# Fitting a helical minibinder to a MazG-like domain

A protein surface that mixes acidic, basic and nonpolar side chains poses two problems at once. A binder has to shield the nonpolar groups from water, yet give any charge it buries a partner in place of the water lost. Here the surface belonged to an NTP pyrophosphohydrolase MazG-like domain-containing protein, and the binder was a 74-residue chain with two helices joined by a loop.

Target sequence: MTLEEAQATVDKWIKEYGVRYFSELTNMACLTEEVGELARVISRKYGDQSFKAGESQDPADEMADVLWVLLCLANQTGVNLTEAFERNMEKKTRRDATRHKNNPKLTSNH

Starting binder sequence: SKEKREDYEMLTKVLKSSDGNIEDLEEMIEEYEEIDEEDLSEEQKERLRALKVLRKEQKEAYKEIKKLRDALAQ

A model of the two together, with the target as the first chain:
């Protein structure tokens, strides 16, 4: 599934089963909460085993929830994620290319 | 309006979930802080620092989300 297909899938689901998108600010708040859920799961799964309850924690659902809300925000704000991500990757590559050539260690400014 | 009420109810659920996440972070931090610093490994110290950053960010987000929800009630 491509990013364009994912945006279309979410939009179709909202229009068929959902009533409407929540407002942009409400969905931003939802995204923040889903990132918090992901942070909790990651912290439990990769934390010190001496403090862990021994339950398996799969972050896949939390990652899918984060992606879902980000796709909603992209749709309702008119952002094409494919184009935005490609431009962003080109920008990061150009910015880091000089540092990468002078230092074998890859550095990210973001 | 109906849309404001629906958004308000969703934000209330978000705040409740955020409270639970913050509580879990507080518990994880407390478990580490019950250990003398000299007994913590460098990896454990890094994890504790990361948990404290997560707690701070989630508490800040909670405050902003609450402001947003409360504005819908006016």
């Amino acid at each position: 599934m491509t990013l364009e297909e994912a945006q279309a899938t979410v939009d179709k689901w909202i229009k068929e089963y959902g009533v409407r998108y929540f407002s942009e600010l409400t969905n931003m708040a939802c995204l923040t909460e889903e990132v918090g859920e992901l942070a909790r799961v990651i912290s439990r799964k990769y934390g010190d085993q001496s403090f862990k309850a021994g339950e398996s924690q799969d972050p896949a659902d939390e990652m899918a929830d984060v992606l879902w809300v980000l796709l909603c925000l992209a749709n309702q704000t008119g952002v094409n994620l494919t184009e935005a991500f490609e431009r962003n990757m080109e920008k990061k590559t150009r910015r880091d290319a000089t540092r990468h050539k002078n230092n074998p260690k890859l550095t990210s400014n973001h | 309006s109906k849309e404001k009420r629906e958004d308000y109810e969703m934000l209330t659920k978000v705040l409740k979930s955020s409270d639970g996440n913050i509580e879990d972070l507080e518990e994880m931090i407390e478990e580490y802080e019950e250990i003398d610093e000299e007994d913590l490994s460098e990896e454990q110290k890094e994890r504790l620092r990361a948990l404290k950053v997560l707690r701070k960010e989630q508490k800040e987000a909670y405050k902003e989300i609450k402001k947003l929800r409360d504005a819908l009630a006016q």

All structures and outcomes were computed, so experiments might tell a different story. Each variant was made from the best design so far and compared with it.

## The two helices and their connecting loop

The first variant combined D7N and E31S in the first helix, I35V in the loop and I65Y in the second helix, and it scored below the starting design. Neither sequence could be placed reliably on the target, so no contacts explained the difference. The starting design was retained.

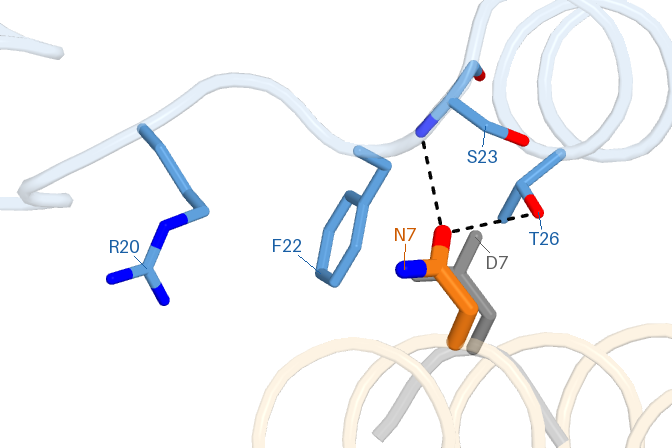
Binder substitution D7N near target R20, F22, S23 and T26, with the old side chain gray, the new one orange and target residues blue. Here and below, any dashes link polar atoms that lie close in one sampled model; the discussion ignores those that don't recur across predictions.

L25F and E26D, neighbors in the first helix, gave a better predicted binder, and both were carried forward. The binder now had a defined position, with F25 lying against target A39 and R40, while D26 made no consistent contact. An aromatic ring can cover an alanine methyl group and the hydrocarbon stem of an arginine, making F25 the likelier contributor, although the two substitutions were not separated.

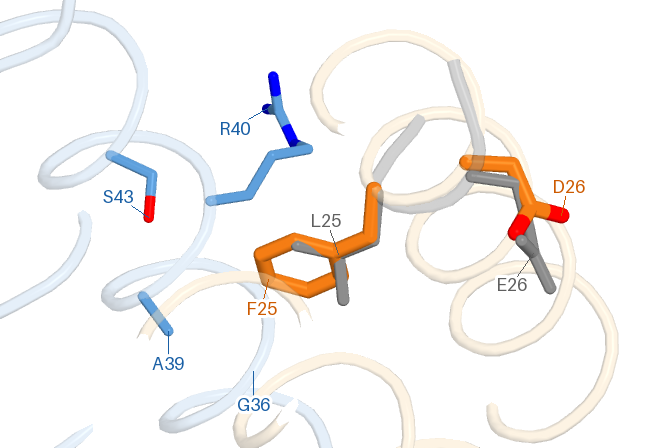
Binder substitutions L25F and E26D, with target G36, A39, R40 and S43.

With D39E in the loop, the score was essentially unchanged. Neither acid engaged the target steadily, so an extra methylene presumably mattered little. Binder Y32 picked up a contact with target D48, but the variant was not kept.

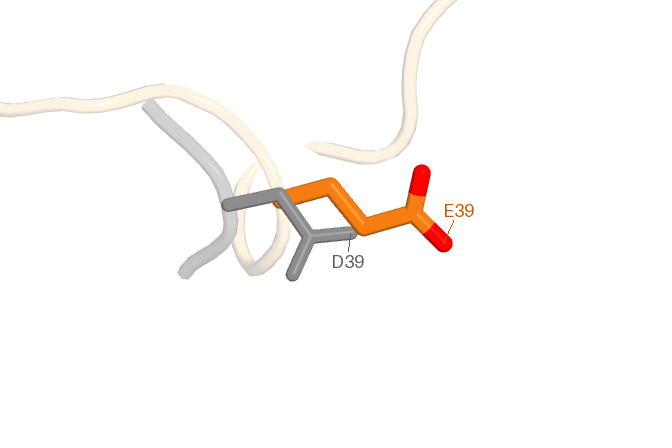
Binder substitution D39E, with no target residue near enough to be drawn.

## The first helix opposite target R20 to E33

V14Y scored far below the best design so far. Binder V14 had nestled against target C30 and E33, and with tyrosine there the complex had no dependable arrangement. Since this was the only substitution, the likely lesson was one of size: a space that suited valine could not take a phenol ring.

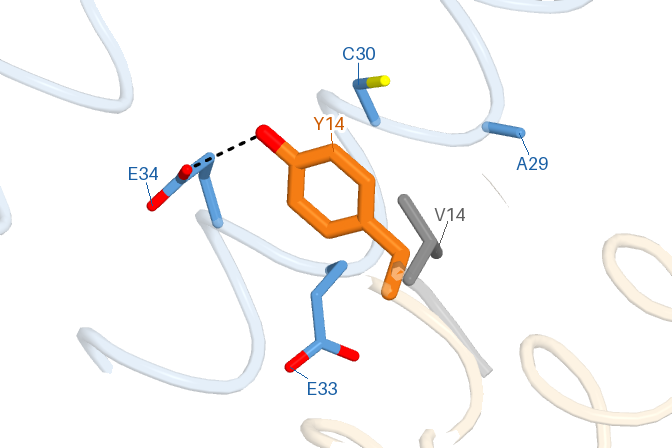
Binder substitution V14Y beside target A29, C30, E33 and E34.

Pairing M10F with I65V also produced a much poorer predicted binder whose placement was uncertain. Binder M10 had touched target F22 and C30, while I65, in the second helix, had covered target A29. A rigid ring may have fitted less well than flexible methionine, or valine may have left a gap.

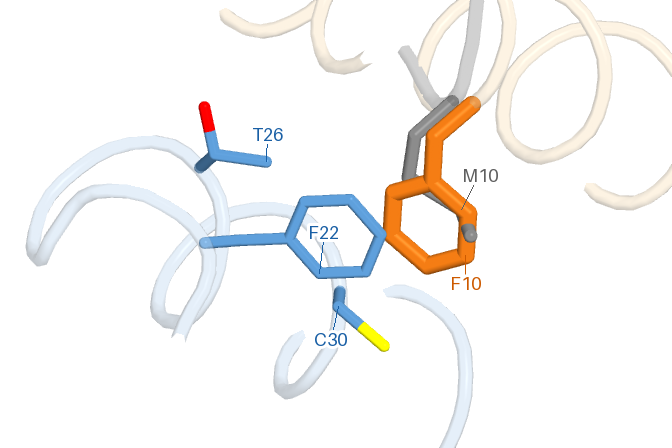
Binder substitution M10F among target F22, T26 and C30.

The variant carrying E3V, D7S, Y32W and Q58M scored far below the best design so far and could not be positioned with confidence. Binder D7 had formed a salt bridge with target R20, hydrogen bonded to target S23 and T26, and rested against target F22. Serine lacks the charge and reach to do all of this, making D7S a plausible cause. However, binder E3 had also contacted target R20, Y32 had met target Q49, and Q58 had grazed target G36.

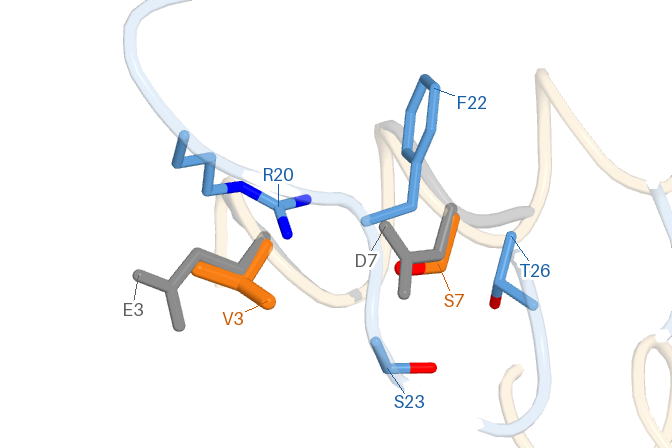
Binder substitutions D7S and E3V, laid onto the earlier design's pose, near target R20, F22, S23 and T26.

## Around target R40 to D48

M28Y, in the first helix, made a poorer predicted binder. Tyrosine preserved methionine's packing against target S43 and R44 but lost its contacts with target Q49. The salt bridges from binder D24 and E27 to target R44 also disappeared, as did a hydrogen bond from binder N21 to target E33. The bulkier ring appeared to disturb the polar network around it.

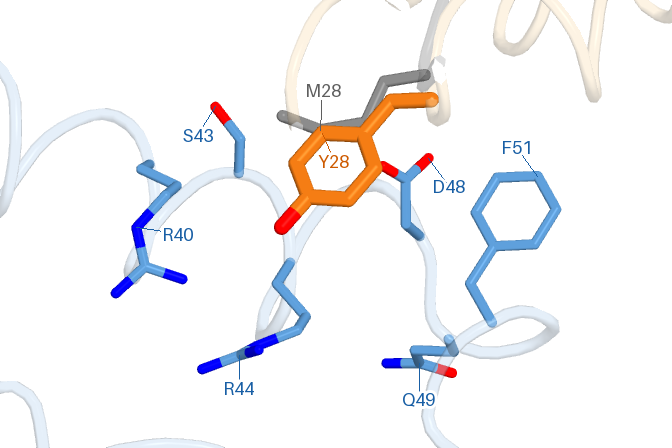
Binder substitution M28Y, with target R40, S43, R44, D48, Q49 and F51.

S17K and R47E together scored about level with the best design so far and were set aside. In the first helix, K17 still lay against target E33 but lacked serine's hydrogen bonds to target E33 and E37, and binder N21 lost its bond to target E33. In the second helix, E47 traded a salt bridge with target D48 for a backbone hydrogen bond, bringing two negative charges close together. The level result may have concealed opposing effects.

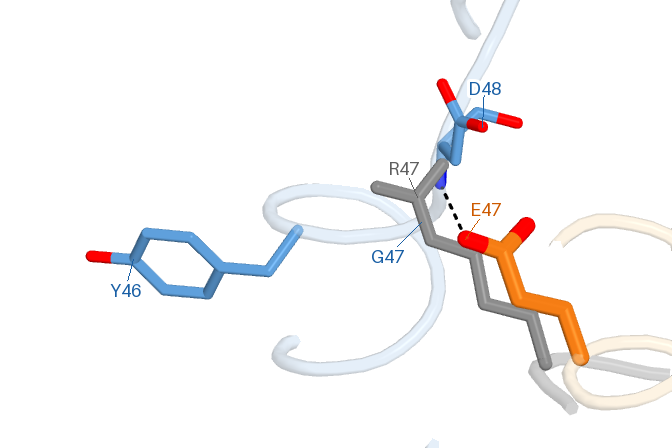
Binder substitution R47E beside target Y46, G47 and D48.

A variant with E3K, E6L, F25L and L68I was a far poorer predicted binder, with no reliable binding geometry. Binder E3 and E6 had both engaged target R20, the latter through a salt bridge, so the substitutions removed two acids and introduced a positive charge near an arginine. They also took away the ring covering target A39 and R40 and reshaped binder residue 68, which had touched target L25. Any of these could have contributed.

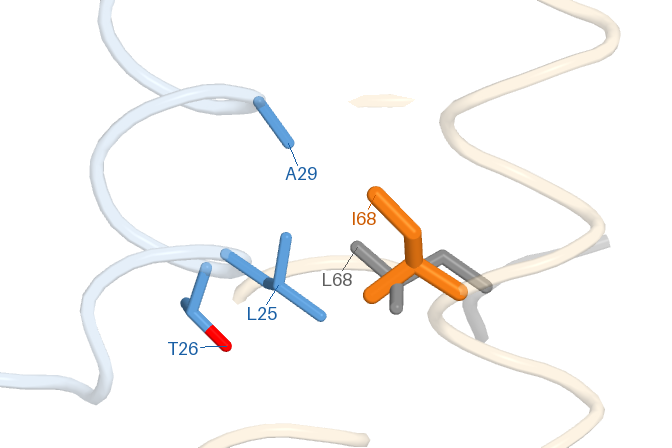
Binder substitution L68I near target L25, T26 and A29.

E43K, in the second helix, scored above the best design so far and was adopted. Neither side chain contacted the target consistently, so direct contacts did not explain the gain. A longer-range electrostatic effect was one possibility.

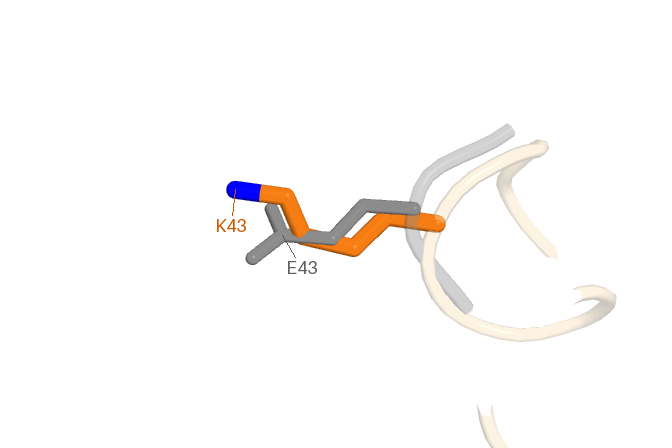
Binder substitution E43K, with no target residue within drawing range.

Combining L11T with M28I yielded a much poorer predicted binder. Binder L11 had packed against target T26, and M28 against target S43 and R44, whereas their replacements only brushed target T26 and R44, respectively. Both shorter, beta-branched side chains probably fell short of the surface. A new hydrogen bond from binder Q58 to target E33 did not compensate.

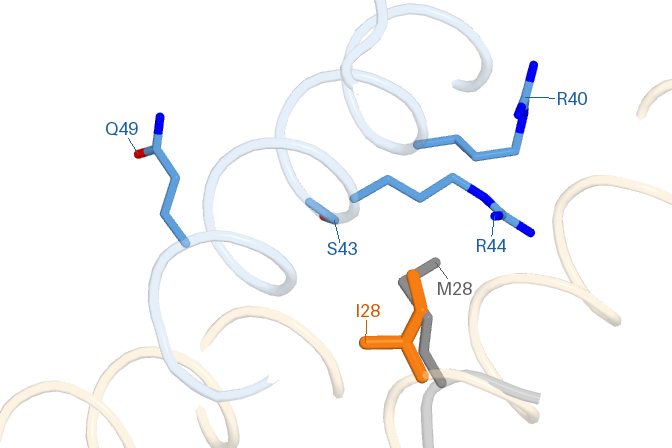
Binder substitution M28I, with target R40, S43, R44 and Q49.

The set D24H, M28F, L54I and L68I likewise scored far below the best design so far. Binder H24 still touched target R40 but lacked aspartate's salt bridges to target R40 and R44. F28 contacted target S43 and Q49 in place of S43 and R44, and binder E27 lost its bridge to target R44. In the second helix, I54 had little of leucine's contact with target A39, while I68 stayed against target L25. Leaving two arginines without their acidic partners was a likely cost, though not an isolated one.

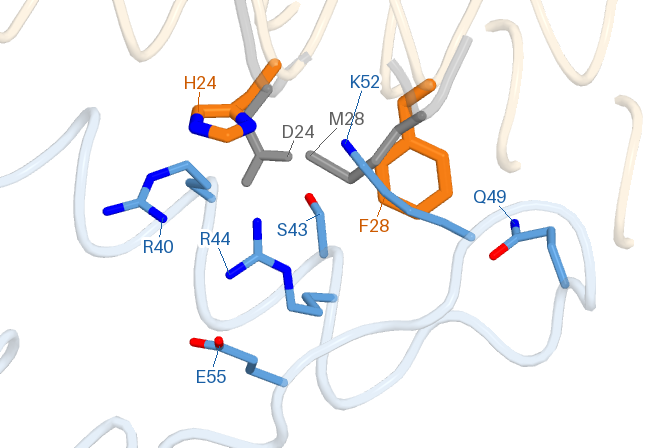
Binder substitutions M28F and D24H, with target R40, S43, R44, Q49, K52 and E55.

R47E on its own gave a poorer predicted binder. Like arginine, glutamate lay against target G47, and it added a hydrogen bond to the backbone of target D48. Its charge, however, sat near that aspartate's carboxylate, and binder Q44 lost its hydrogen bond to the same residue. Repulsion was a reasonable explanation. S17K may have offset it earlier, although that variant also lacked K43.

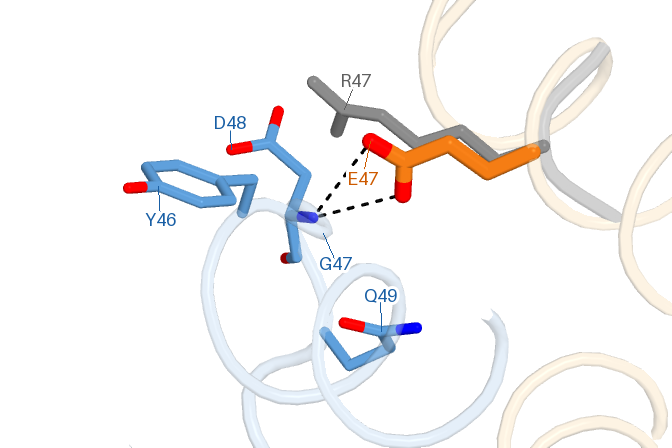
Binder substitution R47E, with target Y46, G47, D48 and Q49.

## The middle of the interface and its two ends

S17K, S18M, E31G and I65T together scored above the best design so far, and all four were carried forward. Binder S18 had scarcely reached target E33, but M18 packed against both target T32 and E33, and binder A61 gained a contact with target T32. K17 again gave up serine's hydrogen bonds while staying against target E33. G31 lost a marginal contact with target R44, and T65 kept the contact with target A29. Fuller packing and a positive charge near target acids may have helped, but no single substitution could be credited.

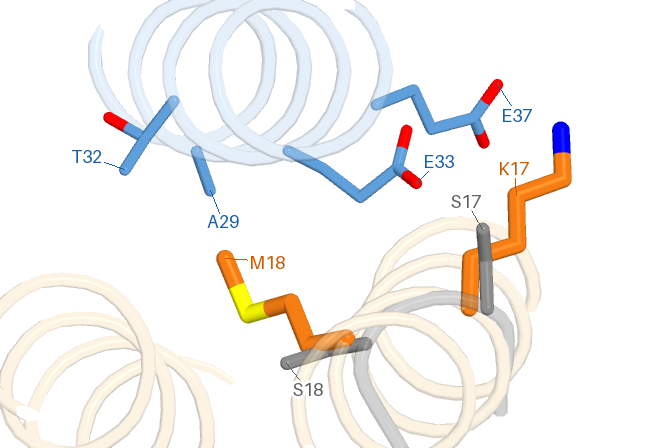
Binder substitutions S17K and S18M facing target A29, T32, E33 and E37.

With E3S and D7K, the design became a far poorer predicted binder and no longer had a well-defined placement. Both acids had engaged target R20, and D7 had also hydrogen bonded to target S23 and T26. Lysine could not accept those bonds and would be expected to repel arginine. This reinforced the case for acids here, without separating the two positions.

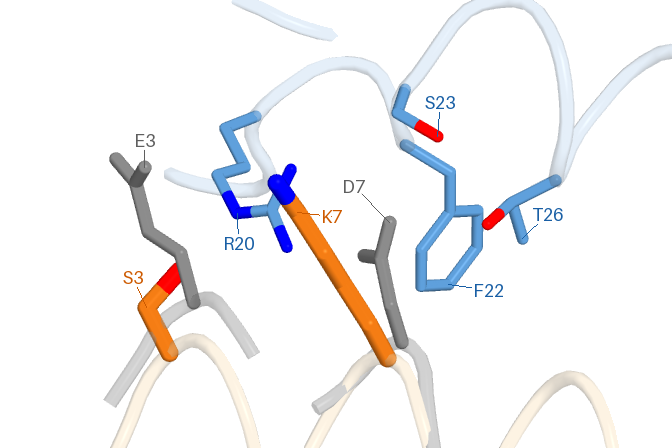
Binder substitutions D7K and E3S, laid onto the earlier design's pose, near target R20, F22, S23 and T26.

R47D scored below the best design so far. Arginine had packed against target G47 and formed a salt bridge with target D48, whereas the short aspartate hardly reached either. Binder K43 gained a hydrogen bond to the backbone of target Y46, but this was not enough. As with glutamate, an acid seemed a poor match for this acidic loop.

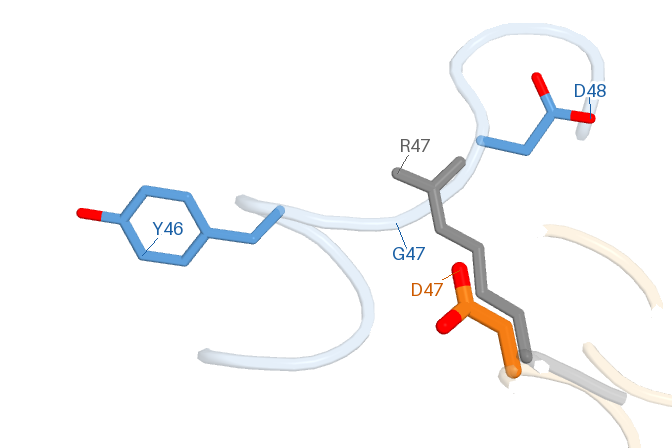
Binder substitution R47D beside target Y46, G47 and D48.

L54F, in the second helix, produced a better predicted binder and was kept. Both leucine and phenylalanine packed against target A39, so no new partner accounted for the gain. The larger ring may have filled the space over that small residue more completely.

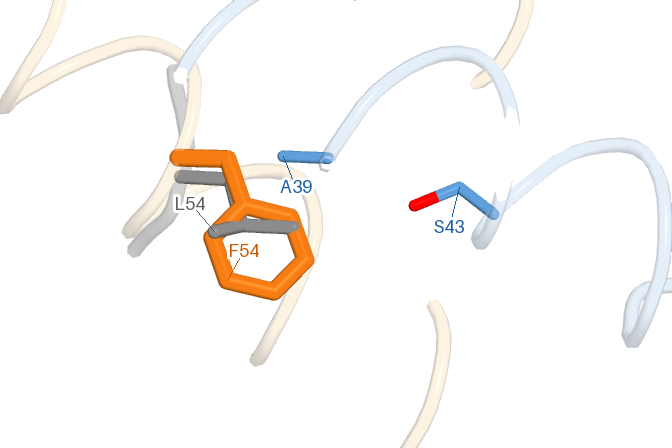
Binder substitution L54F near target A39 and S43.

## The interface as a whole

That variant was the best overall, carrying S17K, S18M, L25F, E26D, E31G, E43K, L54F and I65T. It scored far above the starting design, and its interface was predicted with confidence.

Final binder sequence: SKEKREDYEMLTKVLKKMDGNIEDFDEMIEGYEEIDEEDLSEKQKERLRALKVFRKEQKEAYKETKKLRDALAQ

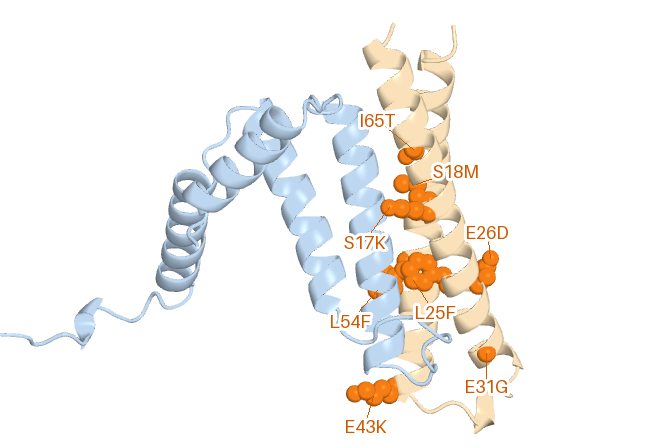
The final complex, with the target pale blue, the binder pale orange and side chains that differ from the start shown as orange spheres.

The predictions favored a nonpolar stripe along the binder's first helix, with well-matched charges at either end. In that stripe, M10, L11 and a compact V14 covered the target from F22 to E33, M18 reached target T32, and a flexible M28 lay against target R40, S43 and R44. Aromatic F25 and F54 met at target A39, while A61, T65 and L68 extended the second helix's contact over target T32, A29 and L25.

For the polar positions, the models favored acids at binder 3, 6 and especially 7, with its many contacts, around target R20, and at 24 and 27 opposite target R40, R44 and K52. Binder N21 supplied hydrogen bonds to target E33 and R40, and R47, Y32 and Q44 surrounded target D48. Lysine was preferred to glutamate at 43, for reasons the contacts left open.

The predictions argued most directly against tyrosine at binder 14 or 28 and acids at 47. Evidence from combined substitutions also discouraged removing the acids that faced target arginines or shortening the side chains at 11 and 28.